A nanobody against a streptococcal EndoU nuclease domain

The starting design was a 113-residue nanobody that sat against a mostly helical patch of its target, an EndoU nuclease domain-containing protein from Streptococcus. It used its framework as well as all three CDR loops. The structures and binding outcomes here were all computed, not measured.

Target sequence: MNEVTNNYSLSSRALEHVFLGEISRAGSPKGYHCNRNLGDENAEVLPDTKAIISGNIFEYMVRSKNTHILKESNRGYSTFFPETWSRQQVLDMIEHSCRLVDPTSGVYICNNILVKIVERNGNIITFYPVRE

Starting nanobody: EVQLVESGGGVVQPGGSLRLSCVASRIISSSNPMAWYRQTPGNQRDWLATIVKGDKTIYADSVKGRFTVSRDNAKNTVYLQMNSLRPEDTALYYCRDQRRGYWGQGTLVTVSS

Predicted starting complex, target first:
């Protein structure tokens, strides 16, 4: 049973934000939480900045792929789903395998990792892993 | 309410190509995300590709570089061009209005010698 897709619709913003990263009007990247480097991304990680969040969940600094402008929020960092997970596995998890843990903060447990899911007006606008 | 009808499925050899179409019964906003999924017996539907506002496209790892989603808003049609097909691509293929949750009926693709 999946509590997320029974109550919320997945928006185009969420897919772009998580899988590709969004580029702000100022040129800085937002989001980017699934690092598959398939060639269609707007953002990229700085590999030398890798740090452990929890288990197989990591964070990296993120920059715009084309301009190298750094992410401005969260000290320049994004948290990432496990690097062995495909985009399909991440999306399948969100659509099928999440259970609400903390309704106040919007944190779910999904395939044994904690995921923050942000919604607006019934639409998921982003999701990303968080520390335990 | 929107009805979605997929077509273009069939039997092809490995390495072959097919183009699937999904026609909507009503005009769908060009900002509305439309997606393709597939399903094998006994399994959940697997997401493959989404086309979003501005015709930006997002693909699952397994199909990136082989499949291309596009749309023609004047015809209310979304396409999936499938190249370099493999036996593992054999499935029932569904079009989905990802914003509103509507599904098509599916079109069968069989990849076999």
């Amino acid at each position: 049973m999946n509590e997320v897709t029974n109550n919320y619709s997945l928006s185009s913003r969420a897919l772009e934000h998580v899988f590709l990263g969004e580029i702000s009007r100022a040129g800085s990247p937002k989001g980017y939480h699934c690092n598959r480097n398939l060639g269609d991304e707007n953002a990229e990680v700085l590999p030398d900045t890798k740090a452990i969040i929890s288990g197989n969940i990591f964070e990296y600094m993120v920059r715009s792929k084309n301009t190298h402008i750094l992410k401005e929020s969260n000290r320049g960092y994004s948290t990432f789903f496990p690097e062995t997970w495909s985009r399909q596995q991440v999306l399948d998890m969100i659509e099928h395998s999440c259970r609400l843990v903390d309704p106040t903060s919007g944190v779910y447990i999904c395939n044994n990792i904690l995921v923050k899911i942000v919604e607006r007006n019934g639409n998921i606008i982003t999701f990303y892993p968080v520390r335990e | 309410e929107v009805q979605l009808v997929e077509s273009g499925g069939g039997v092809v050899q490995p390495g072959g190509s097919l183009r699937l179409s999904c026609v909507a019964s009503r005009i769908i906003s060009s900002s509305n995300p439309m997606a393709w999924y597939r399903q094998t017996p006994g399994n959940q539907r697997d997401w493959l590709a989404t086309i979003v506002k501005g015709d930006k496209t997002i693909y699952a790892d397994s199909v990136k570089g082989r499949f291309t989603v596009s749309r023609d808003n004047a015809k209310n049609t979304v396409y999936l061009q499938m190249n370099s097909l493999r036996p593992e691509d054999t499935a029932l293929y569904y079009c989905r209005d990802q914003r509103r949750g509507y599904w098509g009926q599916g079109t069968l693709v069989t990849v076999s010698s």

Numbering runs sequentially along each chain, without an antibody scheme. In the middle of the interface, the binder's W47 and I58 covered target residues including L15, F19 and L91. Around them, the binder's P33 and V52 rested on target S12, and its D61 and R96 formed salt bridges with target R36 and E95. Each mutant was made from the best design so far, the working design, and compared with it.

1. The first mutant was K56→R/R99→L/R100→N. K56 grazed target L20 and N42, R99's backbone hydrogen-bonded to target S9, and R100 had no steady partner. What this mutant did to predicted binding was reduce it sharply. R56 gained a salt bridge to target E16 and L99 kept the backbone bond, so the contacts did not explain the loss.

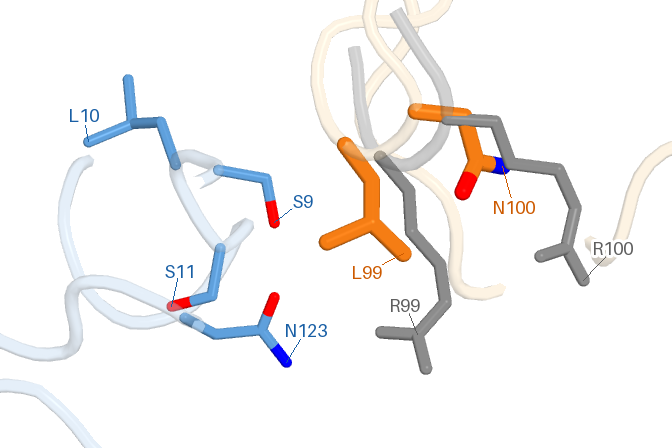
R99→L and R100→N are shown near target S9, L10, S11 and N123, with old side chains gray, new ones orange and target residues blue. Each close-up shows one of several predicted models, with close polar atoms joined by dashes; only those that persist from model to model count as bonds in the text.

2. P33→S replaced the CDR1 proline resting on target S12. The binder came out likely tighter, and this became the working design. S33 only brushed S12, and the binder's W47 lost contact with target Q88, leaving no evident reason for the gain.

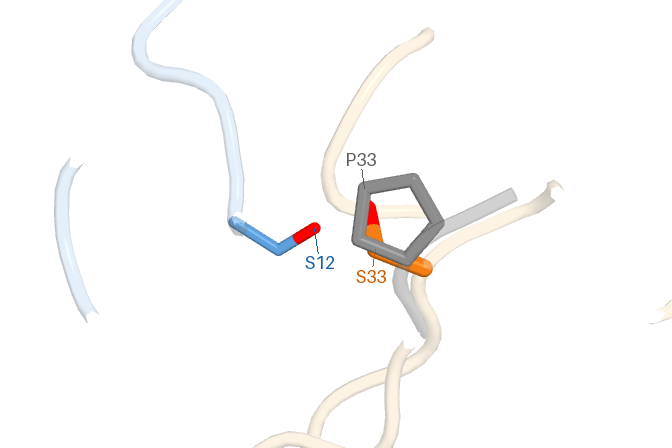
P33→S is shown beside target S12.

3. S33→P/K56→R/I58→Y changed the serine near target S12, a lysine now paired with target E16, and an isoleucine lying on target L15, E16 and F19. Basically, this lowered predicted binding. The nanobody adopted a different pose, with P33 on target M61, R56 on D48 and Y58 on L46. Tyrosine may have been too bulky for the original site, though it was not tried alone.

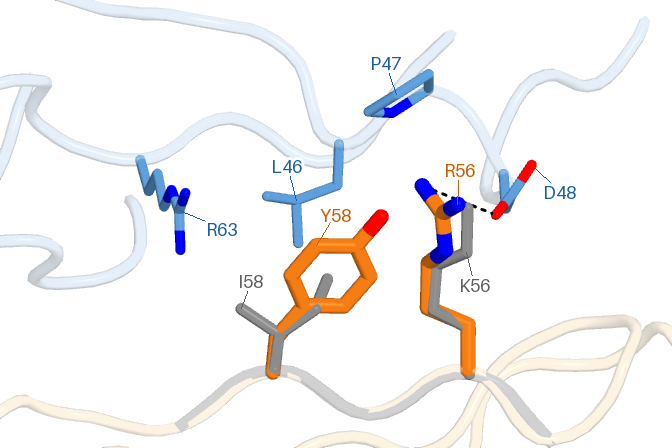
I58→Y and K56→R are shown near target L46, P47, D48 and R63, with the old binder laid onto the new pose.

4. In S33→P/V52→L/R99→H, the outgoing serine and valine lay by target S12, and the arginine now hydrogen-bonded to target N123. The effect on predicted binding was to improve it, and all three substitutions were carried forward. P33 nestled against target S11, S12 and L15, L52 reached S12, L15 and E16, and H99 hydrogen-bonded to S9 and the L10 backbone. The backbones of binder S31 and K53 also bonded to target S12. A closer fit around that serine probably helped, but no single substitution could be credited.

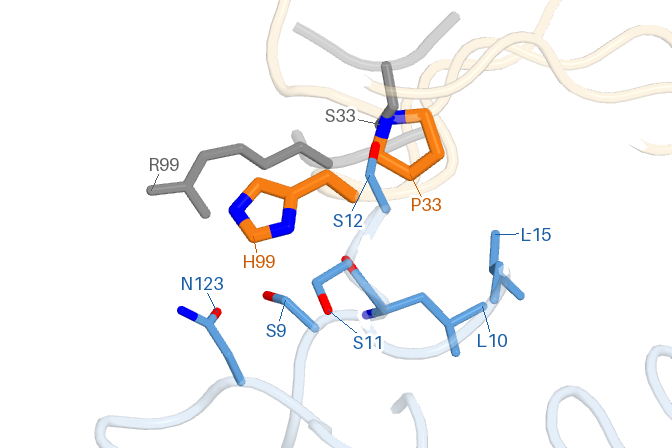
R99→H and S33→P are shown with target S9 to S12, L15 and N123.

5. K53→S shortened a CDR2 residue whose backbone bonded to target S12. The binder was likely on par with the working design, so lysine stayed. Serine kept the bond, which needs no particular side chain.

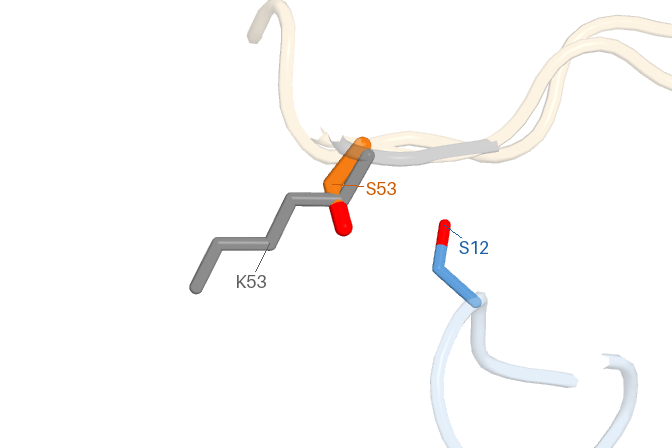
K53→S is shown beside target S12.

6. Y59→N removed the ring from a residue whose backbone bonded to target R87. In essence, this left predicted binding as it was, and it was not kept. The bond survived, although binder K64 slipped off target D40. The ring apparently contributed little.

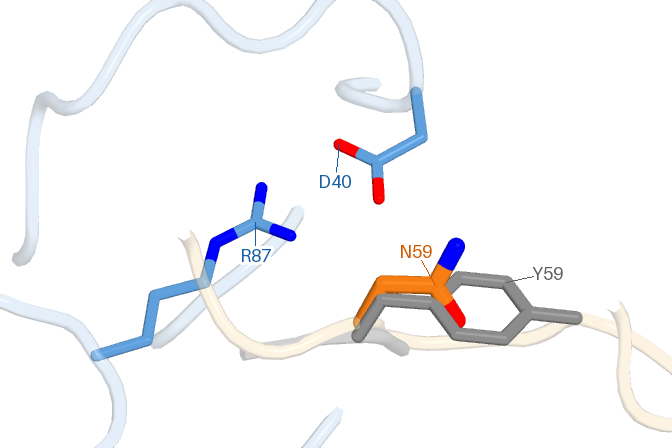
Y59→N is shown with target D40 and R87.

7. R96→I put a hydrophobic side chain in place of the CDR3 arginine paired with target E95. What it did to modelled binding was cut it severely. No reliable pose emerged. Isoleucine has neither the charge nor the reach to engage that glutamate, which suggests the salt bridge was an anchor.

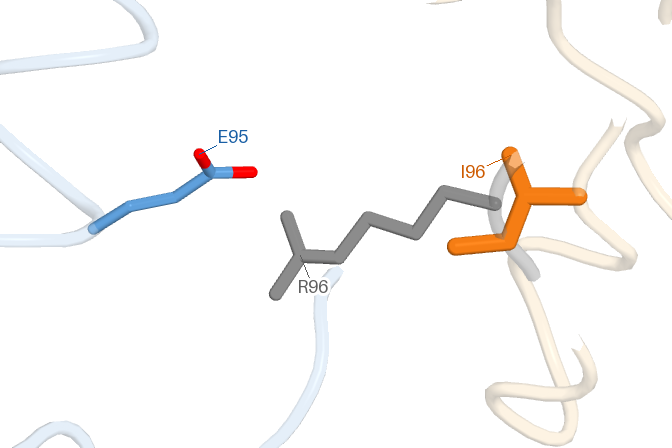
R96→I is shown with target E95.

8. Q98→V changed a CDR3 glutamine that only skimmed target L10, L15, L91 and E95. The binder came out likely far looser. Valine grazed only L10, binder P33 lost target S11 and L15, and binder S31 lost its bond to S12. Despite its light contacts, the glutamine may have helped hold CDR1 in position.

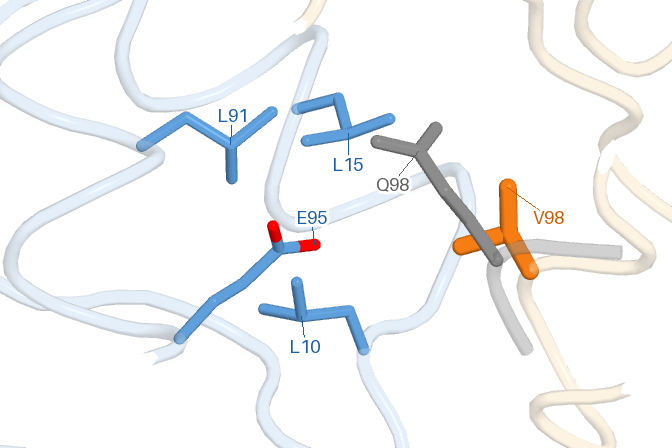
Q98→V is shown among target L10, L15, L91 and E95.

9. L52→V/K56→R/I58→Y altered three CDR2 residues that together covered target S12, L15, E16, F19, L20 and R87. Put simply, this greatly weakened predicted binding. The nanobody could not be placed with confidence. Both mutants carrying Y58 had now failed to keep the pose, hinting at crowding, though the shorter residue at 52 could also have mattered.

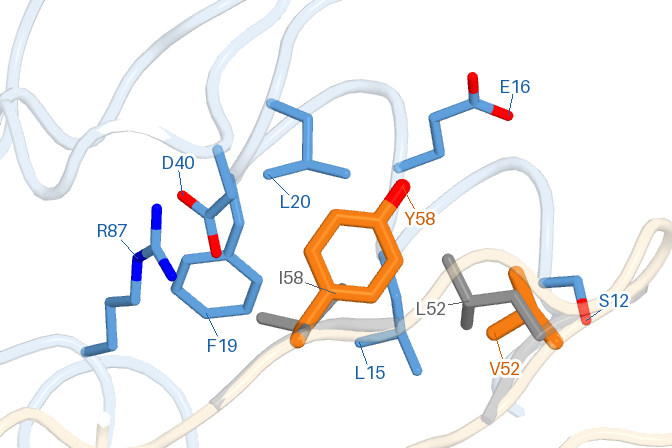
I58→Y and L52→V are laid onto the earlier pose near target S12, L15, E16, F19, L20 and R87.

10. P33→T replaced the proline seated on target S11, S12 and L15. The effect on expected binding was a large drop. Threonine scarcely reached S12, and binder S31 and K53 both lost their backbone bonds to it. Proline's rigid ring probably supported this local fit. Since serine had beaten proline earlier, that advantage may depend on neighbors such as L52 and H99.

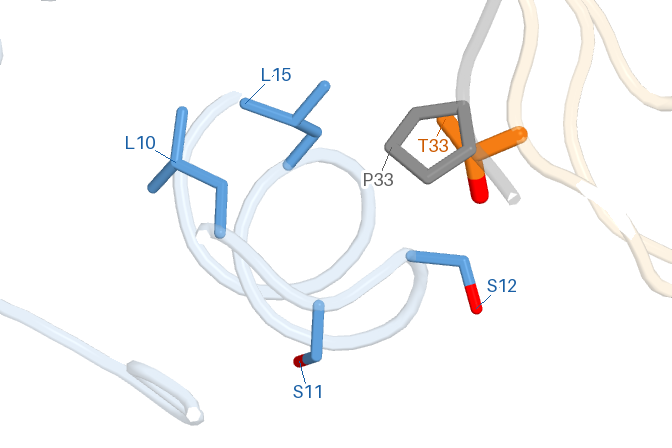
P33→T is shown with target L10, S11, S12 and L15.

11. P33→K put a long, charged side chain at the same spot against target S11, S12 and L15. The binder was likely much looser than the working design. It had no dependable pose, perhaps because lysine was hard to accommodate in so close a fit.

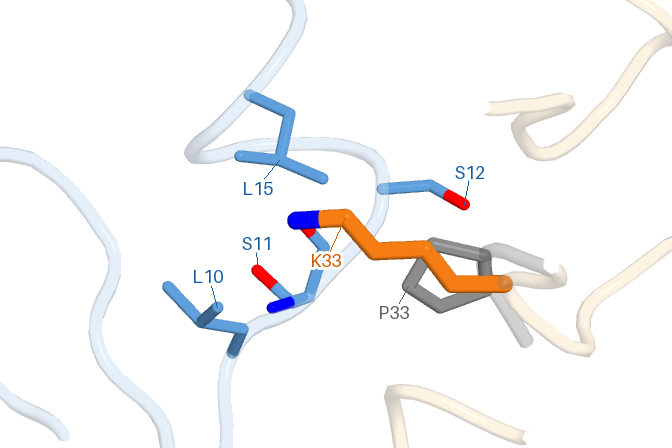
P33→K is laid onto the earlier pose beside target L10, S11, S12 and L15.

12. Next came K56→R/I58→L/Y59→R. K56 paired with target E16, I58 lay on target L15, F19, L20 and R87, and Y59's backbone bonded to R87. What this did, basically, was boost predicted binding, and it became the working design. R56 kept the salt bridge and added a hydrogen bond to target N42, L58 held F19, L20 and R87, and R59 kept the backbone bond. Some contacts elsewhere went, including binder Y37's bond to target E95. Arginine's ability to bridge two partners or leucine's different shape may have helped, but neither was isolated.

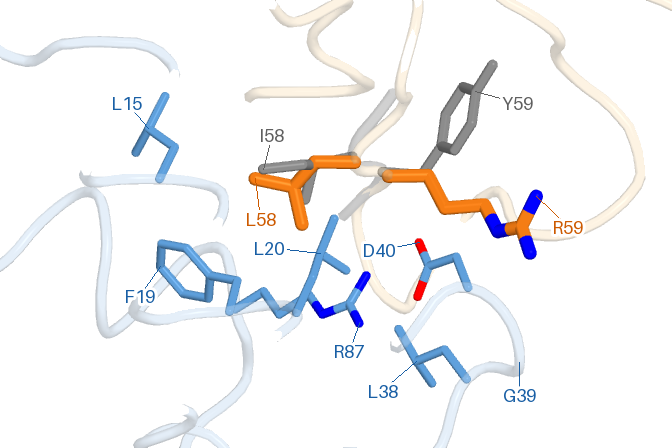
I58→L and Y59→R are shown with target L15, F19, L20, L38, D40 and R87.

13. P33→R/L58→H/R59→K changed the proline by target S12, the leucine on target F19 and L20, and the arginine whose backbone bonded to target R87. What this mutant did to computed binding was reduce it steeply. No trustworthy pose was found. A bulky charge at 33 and a polar ring on the hydrophobic patch were both plausible causes.

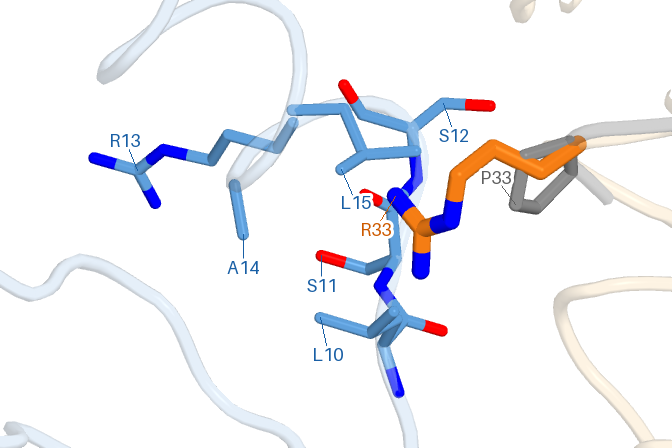
P33→R is laid onto the earlier pose alongside target L10 to L15.

14. In S31→T/L52→K/R59→N, the old serine and arginine made backbone bonds to target S12 and R87, while the leucine covered target S12, L15 and E16. The binder came out likely far weaker, and its placement was uncertain. Asparagine at 59 had been tolerated before, so suspicion fell on a charge pressed against L15 or the added branch at 31.

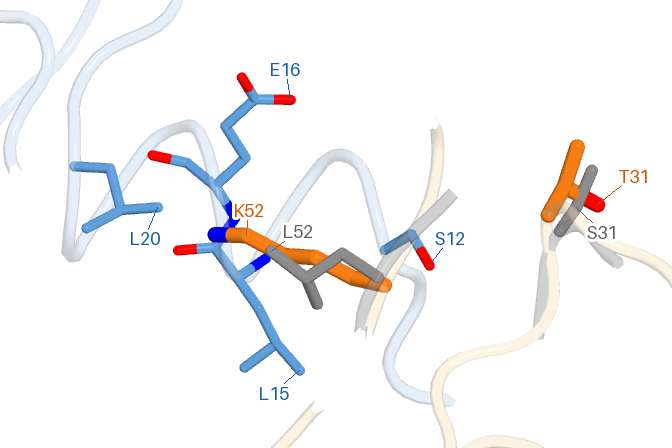
L52→K and S31→T are laid onto the earlier pose near target S12, L15, E16 and L20.

15. P33→K/L52→I/R56→K changed two residues resting on target S12 and L15, plus the arginine linking target E16 and N42. In short, predicted binding fell a long way. K33 reached the target's L10 backbone and K56 still paired with E16, but neither K33 nor I52 held L15. The binder's backbone bonds to S12 disappeared, as did its R96 salt bridge. Lysine at 33, already costly alone, probably contributed.

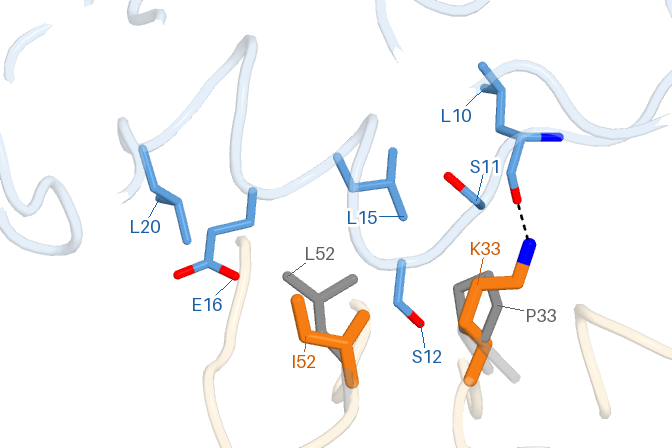
P33→K and L52→I are shown with target L10 to S12, L15, E16 and L20.

16. K53→T revisited the lysine whose backbone bonded to target S12. What it did to predicted binding was essentially nothing, and lysine was retained. Threonine kept that bond and added another to S12. The extra bond may simply have replaced one with water.

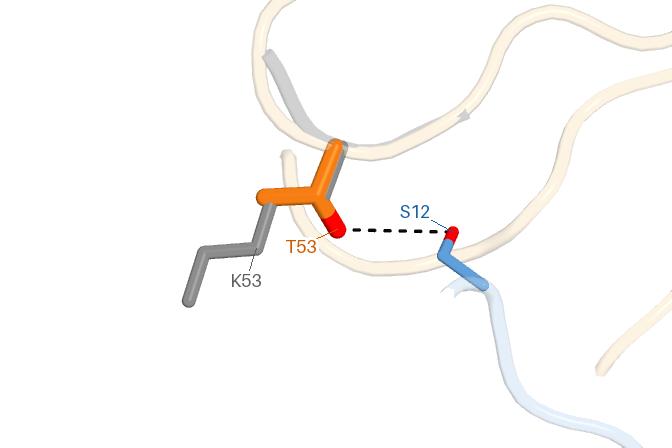
K53→T is shown beside target S12.

17. R56→L removed the arginine's salt bridge to target E16 and hydrogen bond to target N42. The binder was likely about as tight as the working design, which stayed unchanged. Leucine lay against target E16 and L20, so nonpolar contact may have made up for the lost polar bonds.

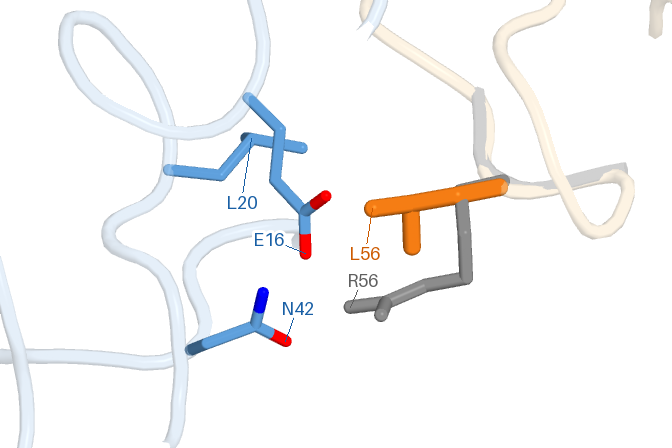
R56→L is shown with target E16, L20 and N42.

The best design overall was mutant 12, which differed from the start by V52→L/K56→R/I58→L/Y59→R/R99→H. It was predicted to bind far better than the starting nanobody, with a confidently modelled interface.

Final nanobody: EVQLVESGGGVVQPGGSLRLSCVASRIISSSNPMAWYRQTPGNQRDWLATILKGDRTLRADSVKGRFTVSRDNAKNTVYLQMNSLRPEDTALYYCRDQHRGYWGQGTLVTVSS

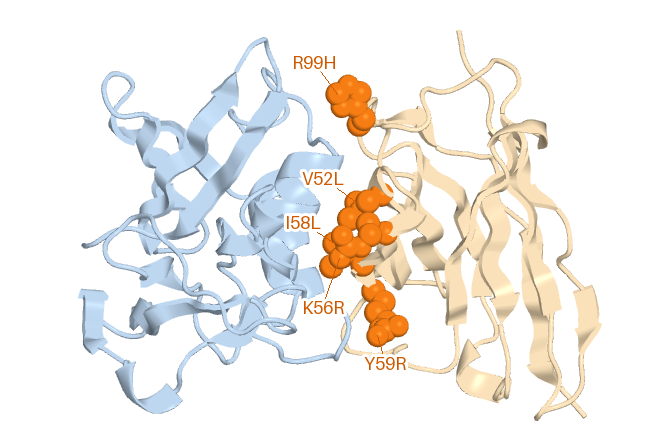
The final complex is shown with the target pale blue, the binder pale orange and the side chains that differ from the start as orange spheres.

So what does this target want? The predictions favored a close fit around its S12 and L15, supplied by proline at binder position 33 together with leucine at 52, histidine at 99 and backbone bonds from 31 and 53. They favored an aliphatic residue at 58 against target F19 and L20, arginine at 96 facing target E95, and glutamine kept at 98. The binder's framework residues D46, W47 and D61 also carried the interface, though they were never varied.

There was more freedom at binder positions 53 and 59, which bonded through their backbones, and at 56, where arginine and leucine did about equally well. The predictions argued against removing the charge at 96, against valine at 98, and against threonine or long, charged residues at 33 once the close fit had formed. Less certainly, because these came only in combination, they also disfavored aromatic rings at 58 and charged or beta-branched side chains at 52.